The target was a two-component system response regulator from Bacillus.

Target sequence: MNPNYPKIKRVMNIDRQIIDDDQEILNFFKKISNEISQARFDLITSKISDLISHLESTQEVDLVIIDVNMPQNNGFDVAEYINIHYPFTSIIFMSYLPDYALDGYKYYPMDFMVKPVNLLRLKSTVSLVNNHKSRRKKKISISSNGKIHLIDIESILYIEKVGRKSCINLENGRIIECNQGLTILEEMLKDSNFFRSHQSFLVPLDKIEEVIQDTYMKSYNLKIKDCPKTINVSRSKYRELKEQLTFIF

Starting binder sequence: MLSRSERARLVIVAFRINRNAYFKGLDGEITTEEEYKEEIKREIREFIREFSESSGSSSSSVEEVEEFLRDLGEQLAKDGWRRVKRKLGLL

In silico complex, binder last:
């Protein structure tokens, strides 16, 4: 890693859109977006063409709020388009009438809100979407024996391949086995300064305490902070490690 | 018998309950399908308790509300847990 890189803090771009033909609703969201930065909406429109253009140009839209009762367009048709083309975009419906919820649930919305919109509920829902996206950047998810483990990346001492499984070694001695291989785990951790020191090991650079050279065996090992195990570095990976350690300094 | 308007309001309740469980799954507070289903059931029981207390409703109307939420909650729980796994990259 280049030593001139800024701190690890990454600003997540969370794109939020709303489509509604009611000008009072649009003005409400414009006011919220201007006054409360954590609730900013990147597109506030009454036109489906604006929504489609933005979706096509942005690619990573996290939340779309849709009025189901637009005179010129059916909000459920918009939701179906999003579900087909942007399946990971969260949808919230709005309506003056609660009756539309009976029809809406088949489009898998995250929420259905009856107008007038409750500001506290809206802020809570938007904040949850933001927080969960941000928290997942600090954690990885793995499945083991039908249970999902969300692992704090900063708690990982090292990851070792043992047989067919990867063993994630955590602070305080916990070990979590998973079926995902080191190559997949390396990709999941690509933004977290992990280094593949050996075909069997993946280590966080910031926990390397010392590089130990065995001149007799012409090999290199890593001492991990507060960890008794030393971790192998293949000879071909040592040069790459040295370069990355130089960039961190 | 539940009116169309009453059913629509109960669907909104069910969506909110499922949304809460979904985010608990994404946060790691819920880690298995069984825990997910139990969270849905727990929140339904809590809603029914509050509904029966605040409304003064007859036991038959409370039973209708509970049955509606239970049936919908079962459908939502299955799909909700699948969505958690898909969102976490485990499907």
């Amino acid at each position: 890693m280049n030593p001139n890189y800024p701190k690890i803090k990454r600003v997540m771009n969370i794109d939020r859109q709303i489509i509604d033909d009611d000008q009072e609703i649009l003005n409400f969201f414009k006011k919220i977006s201007n006054e409360i930065s954590q609730a900013r909406f990147d597109l506030i429109t009454s036109k489906i063409s604006d929504l489609i253009s933005h979706l096509e140009s942005t690619q990573e839209v996290d939340l779309v709020i849709i009025d189901v009762n637009m005179p010129q367009n059916n909000g459920f048709d918009v939701a179906e388009y999003i579900n087909i083309h942007y399946p990971f975009t969260s949808i919230i419906f709005m309506s003056y009438l609660p009756d539309y919820a009976l029809d809406g649930y088949k489009y898998y919305p995250m929420d259905f809100m009856v107008k007038p919109v409750n500001l506290l509920r809206l802020k809570s829902t938007v904040s949850l979407v933001n927080n969960h996206k941000s928290r997942r950047k600090k954690k990885i998810s793995i499945s083991s024996n039908g249970k999902i483990h969300l692992i704090d990346i900063e708690s990982i001492l090292y990851i070792e391949k043992v047989g067919r499984k990867s063993c994630i070694n955590l602070e305080n001695g916990r070990i979590i086995e998973c079926n995902q291989g080191l190559t997949i785990l390396e990709e999941m951790l690509k933004d977290s300064n992990f280094f593949r020191s050996h075909q069997s090991f993946l280590v966080p650079l910031d926990k390397i305490e010392e590089v130990i050279q065995d001149t007799y065996m012409k090999s290199y090992n890593l001492k991990i902070k507060d960890c008794p195990k030393t971790i192998n570095v293949s000879r071909s990976k040592y040069r790459e490690l040295k370069e990355q350690l130089t960039f961190i300094f | 018998m539940l009116s169309r308007s009453e059913r629509a309001r109960l669907v909104i309740v069910a969506f909110r309950i499922n949304r809460n469980a979904y985010f608990k799954g994404l946060d790691g507070e819920i880690t298995t399908e069984e825990e997910y289903k139990e969270e849905i059931k727990r929140e339904i029981r809590e809603f029914i308790r509050e509904f029966s207390e605040s409304s003064g409703s007859s036991s038959s109307s409370v039973e209708e509300v509970e049955e509606f939420l239970r049936d919908l909650g079962e459908q939502l729980a299955k799909d909700g847990w699948r969505r958690v796994k898909r969102k976490l990259g485990l499907l």

All structures and binding effects were computational predictions; none was measured experimentally.

## Design 1

With A8Y and T32Y present, the binder's hold on the target was predicted to loosen. In the starting design, A8 of helix 1 packed against target P98 and D99, and loop residue T32 against target K147. The variant could not be placed reliably, so contacts offered no explanation.

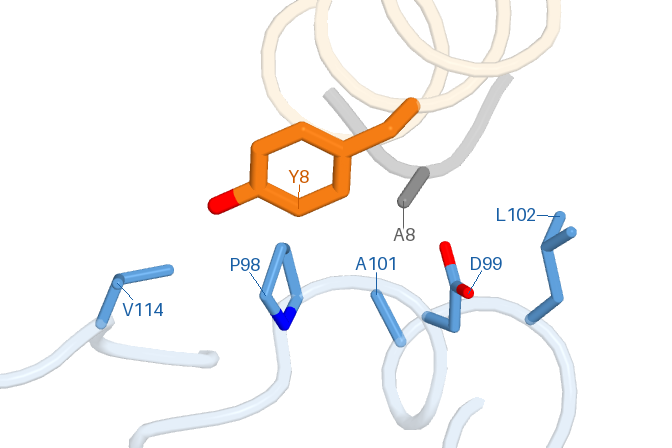
A8Y near target P98, D99, A101 and L102, with the old side chain gray, the new one orange and target residues blue. The close-ups each come from a single predicted structure, whose polar contacts are dashed; the text counts only contacts that most of the models share.

## Design 2

A8Y with R16P was a large predicted loss for binding. R16 had lain near the like charge of target R121. The binding mode was again uncertain, but tyrosine may have been too bulky at position 8, and proline may have distorted helix 1.

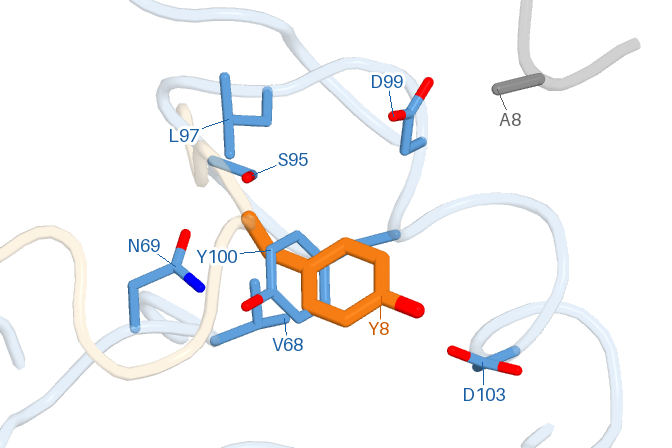
A8Y overlaid on the earlier pose, with target L97, D99, Y100 and D103.

## Design 3

Introducing K87R gave tighter predicted binding, and this became the working design. In helix 3, lysine's hydrogen bond to the backbone of target F88 gave way to arginine packing against that residue, despite nearby target R136. Binder R16 also gained a salt bridge to target D111 and a hydrogen bond to the F112 backbone, so the benefit may have been partly indirect.

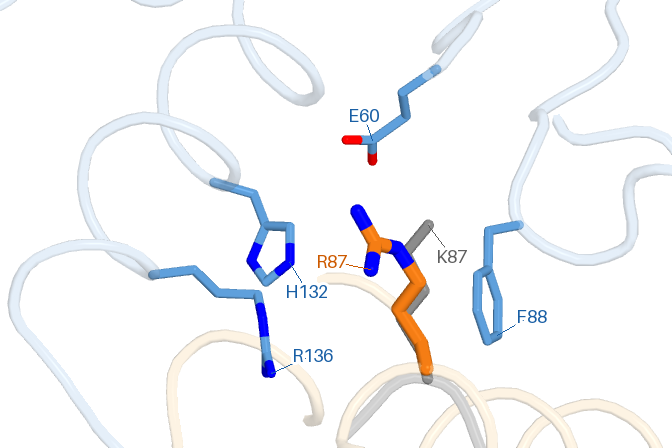
K87R with target E60, F88, H132 and R136.

## Design 4

When R7K and A8G were put into the binder, predicted affinity rose, and both were kept. K7 packed against target L102, which arginine had only grazed, while G8 gave up most of alanine's contact. Binder R4 gained packing on target D99 and a salt bridge to D103. Removing the methyl group may have let helix 1 settle more favorably, although neither mutation was tested alone.

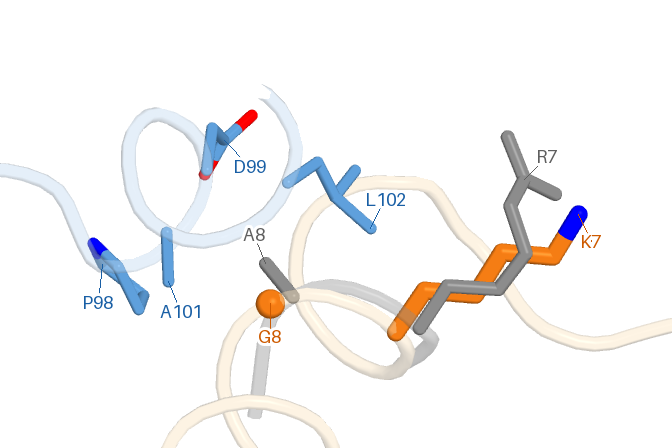
A8G and R7K with target P98, D99, A101 and L102.

## Design 5

After R4I and R19Y, the modelled binder held the target more loosely than the working design did. I4 lost arginine's salt bridges to target D99 and D103. Y19 packed against target P109 and M110 but lost the salt bridge to D111 and hydrogen bond to T125. Uncharged side chains probably suited these acidic partners less well.

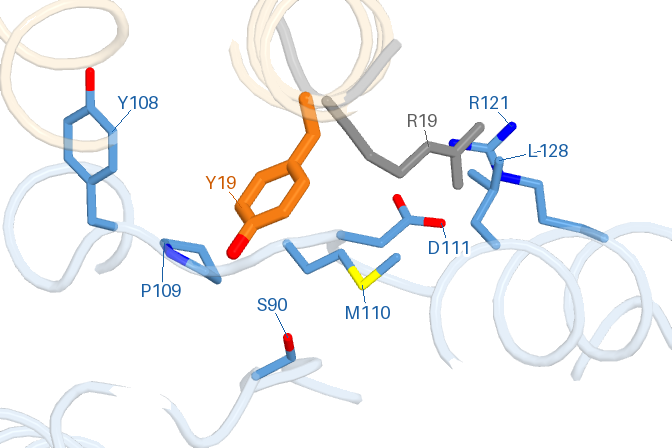
R19Y with target P109, M110, D111, R121 and L128.

## Design 6

With V11L and L26Y, predicted binding went down. L11 met the same target residues as valine: A101, L102 and Y105. Y26 kept leucine's packing on target H132 and added a hydrogen bond to R136, while binder T32 lost target K147. These contacts did not clearly explain the decline.

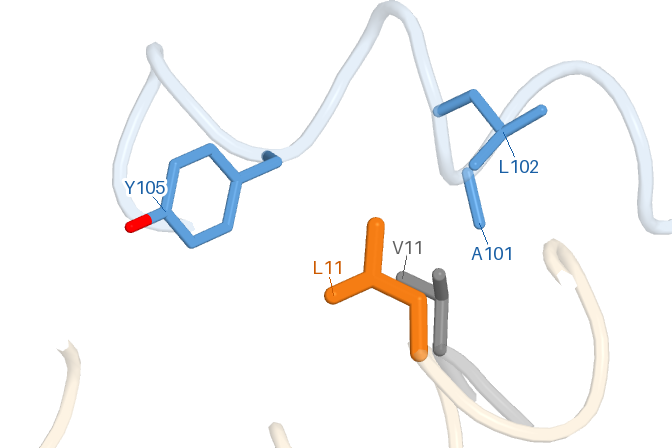
V11L with target A101, L102 and Y105.

## Design 7

With S5R, V11F and L90A present, the binder's hold was expected to loosen. R5 gained a salt bridge to target D99, and F11 reached no partner beyond valine's. A90 gave up leucine's packing on target S143 and I148, and binder F15 lost target F112. The lost packing may have outweighed the new charge pair.

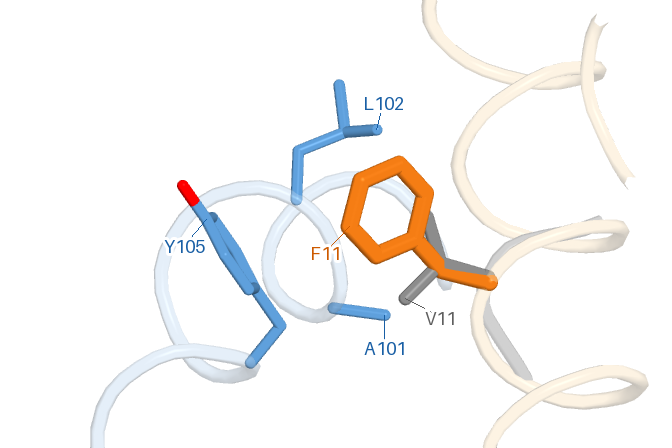
V11F with target A101, L102 and Y105.

## Design 8

The combination of R9L, I12T and R87I was a predicted loss for binding. L9 and I87 retained contact with target P98 and F88, respectively. T12 still touched target F112 and formed a backbone hydrogen bond with R121, but lost P98 and A101. A smaller, polar residue plausibly covered this nonpolar patch less well.

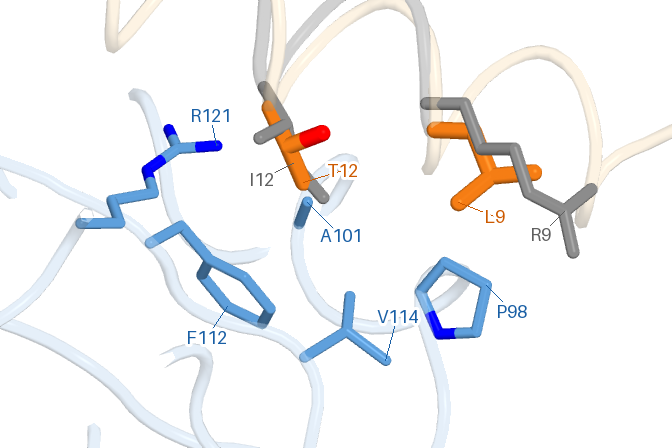
I12T and R9L with target P98, A101, F112 and R121.

## Design 9

Introducing R4K, Q75F and R87V gave tighter computed binding, and all were carried forward. Q75 in helix 3 had only brushed target Y105, whereas F75 packed against Y105, K106 and Y108. V87 packed on target R136 in place of F88, removing a like-charge pairing. These changes may have offset K4's loss of the salt bridges to target D99 and D103.

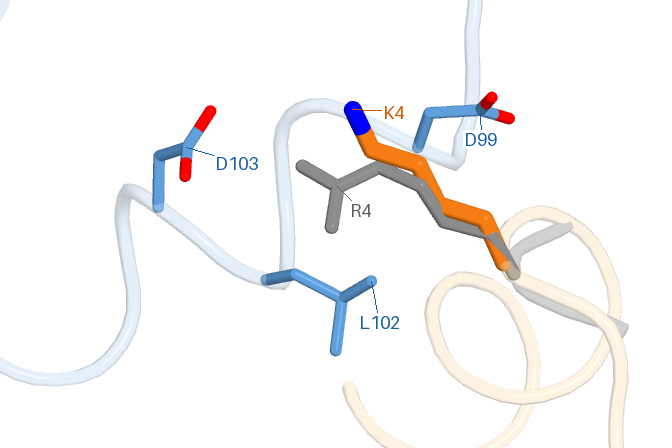
R4K with target D99, L102 and D103.

## Design 10

When R9L and G28T were put in, predicted affinity fell sharply. L9 packed on target P98 as arginine had. T28 packed against target L150, which glycine had hardly touched, but binder T31 lost its backbone hydrogen bond to target I148, and T32 lost K147. The loop may have needed glycine's conformational freedom.

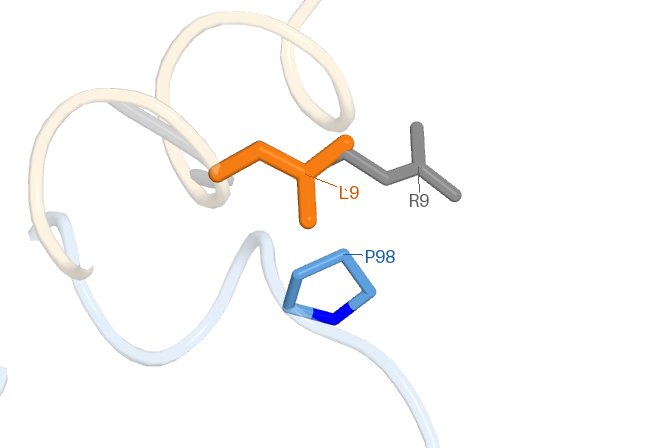
R9L with target P98.

## Design 11

After L26Y, F68A and K85A, the binder was predicted to hold far more loosely than the working design. Y26 extended from target H132 to R136 and K139 and hydrogen-bonded to the K137 backbone. The alanines lost faint contacts with target L102 and I148. The binder shifted and its T31 detached from target I148, which may have cost more than tyrosine added.

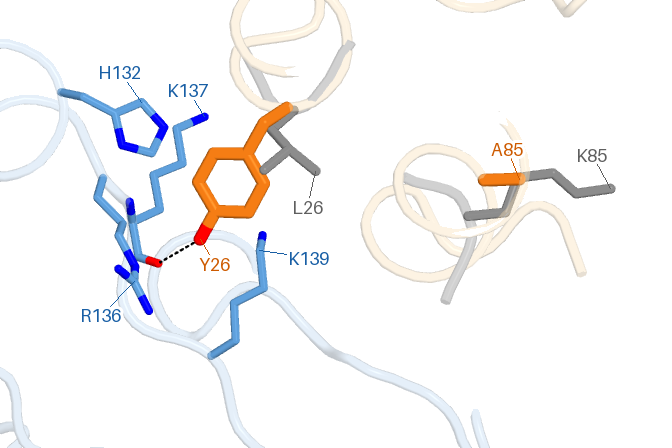
L26Y and K85A, with the old binder overlaid on the new pose, near target H132, R136, K137 and K139.

## Design 12

With R19Y, R83Y and L88E, computed binding dropped steeply. Y19 only grazed target L128, losing M110, D111 and T125, and Y83 lacked arginine's hydrogen bond to target N83. Leucine 88 had nestled against target S141, I148 and L150, where a charge was probably unwelcome; glutamate made no lasting contact. The binder moved, and its T31 again left target I148.

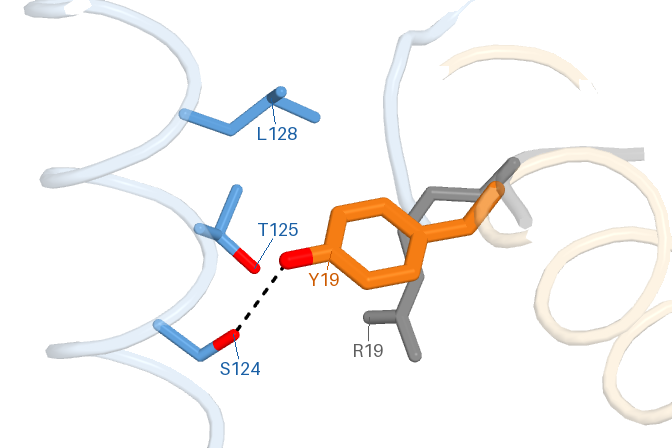
R19Y, with the old binder overlaid on the new pose, near target S124, T125 and L128.

## Design 13

With R16Y, D27W and G28W present, the predicted hold loosened greatly. R16 had packed on target R121, and D27 had formed a salt bridge with target R135. No dependable pose emerged, so the lost acid and crowding of the loop remained only possible causes.

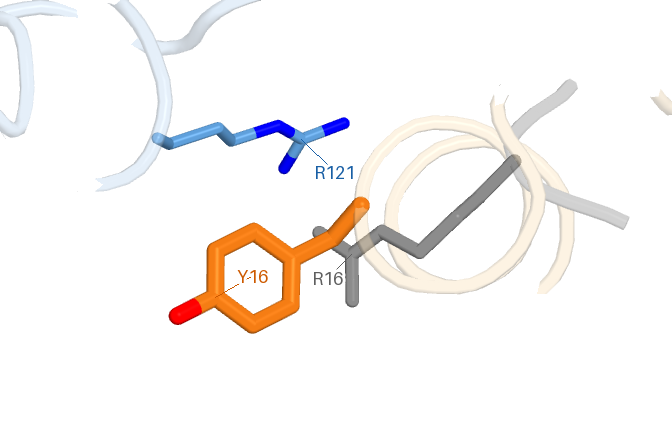
R16Y overlaid on the earlier pose, with target R121.

## Design 14

F15Y, R19N and K85L together were a large predicted loss. F15 had rested against target Y105, P109, D111 and F112, and K85 had lightly touched target I148. The variant's placement was unreliable, but the short, neutral N19 could not have reproduced arginine's salt bridge to target D111.

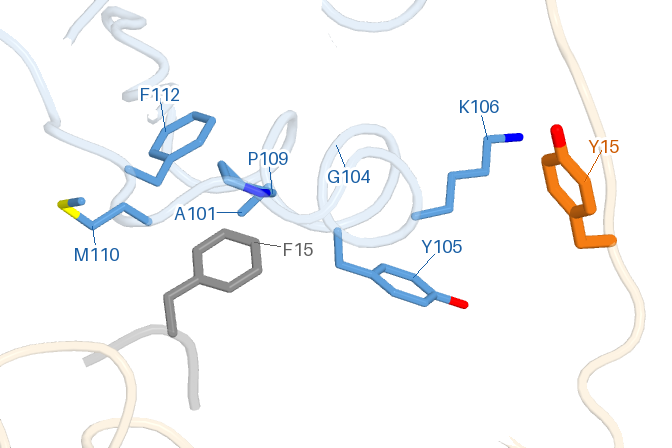
F15Y overlaid on the earlier pose, with target Y105, P109, M110 and F112.

## Design 15

Introducing K4R, K7R and F75R gave much looser predicted binding. R4 restored the salt bridges to target D99 and D103, and R7 still packed on L102. R75, however, abandoned target Y105, K106 and Y108. Losing the aromatic ring seemed the likeliest cause, perhaps compounded by a positive charge near target K106.

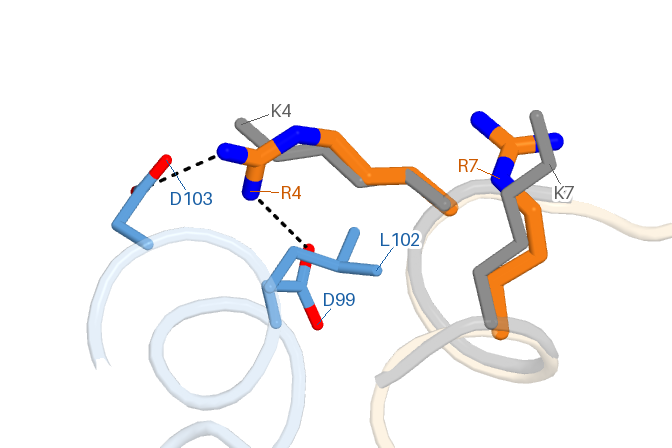
K4R and K7R with target D99, L102 and D103.

## Design 16

When K4R, F15I and N18A were put in, predicted affinity rose, and this became the working design. R4 regained its salt bridges to target D99 and D103, this time with binder F75 retained. I15 kept target Y105, P109 and D111 but lost F112, and position 18 had no stable contact before or after. Binder V11 and R83 recovered packing on target Y105 and Y108, respectively. Alanine may also have favored the helix, but the contributions could not be separated.

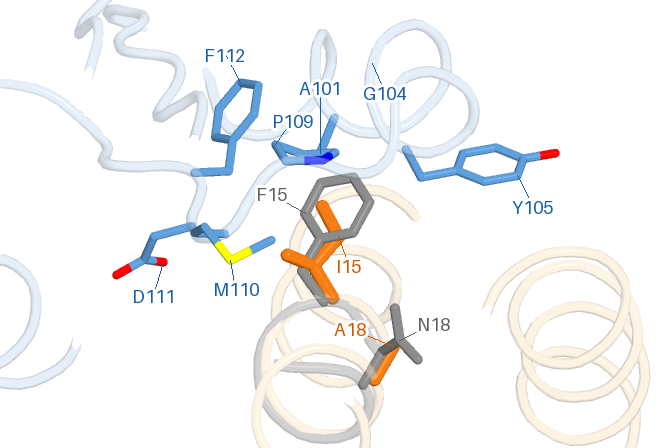
F15I and N18A with target Y105, P109, D111 and F112.

## Design 17

After F23I, D27Q and G28L, the modelled hold was looser than the working design's. I23 kept target M110 but lost L128 and H132. Q27 packed on target R135 but lacked aspartate's salt bridge to it and hydrogen bond to H132. L28 gained packing on target I148, H149 and L150, yet binder T31 lost its backbone hydrogen bond to I148. The added packing apparently did not compensate.

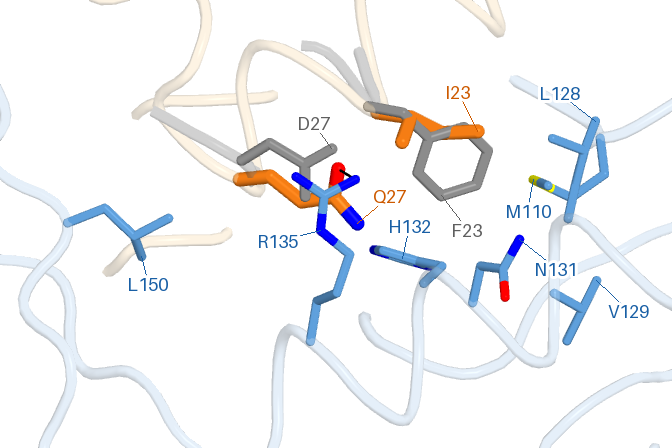
D27Q and F23I with target M110, L128, H132 and R135.

## Final design and target preferences

Design 16 was the best overall, with a confidently modelled interface and far stronger predicted binding than the start. It carried R7K, A8G, F15I, N18A, Q75F and K87V.

Final binder sequence: MLSRSEKGRLVIVAIRIARNAYFKGLDGEITTEEEYKEEIKREIREFIREFSESSGSSSSSVEEVEEFLRDLGEFLAKDGWRRVKRVLGLL

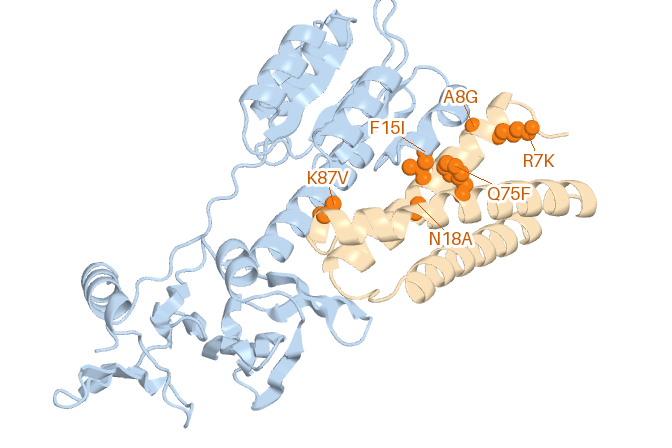
The final complex, with the target pale blue, the binder pale orange and side chains differing from the start as orange spheres.

Because most mutations came in groups, preferences at single positions were inferences. Along helix 1, the predictions favored a very small residue at position 8 and branched nonpolar residues at 11, 12 and 15, covering target P98, A101, L102, Y105 and F112. They also favored complementary charges: binder R4 against target D99 and D103, R16 and R19 against D111, and D27 against R135. Binder F23 covered target M110, L128 and H132.

In helix 3 and the tail, the predictions favored an aromatic residue at position 75 beside target Y105, and leucines at 88 and 90 against target I148 and its neighbors. Glycine at 28 accompanied an intact backbone hydrogen bond between binder T31 and target I148; every design that broke this bond was predicted to bind less well.

The predictions disfavored designs with tyrosine at binder position 8 or 26, larger residues at 11, proline at 16, charge at 75 or 88, or any tested replacement of R19 or G28.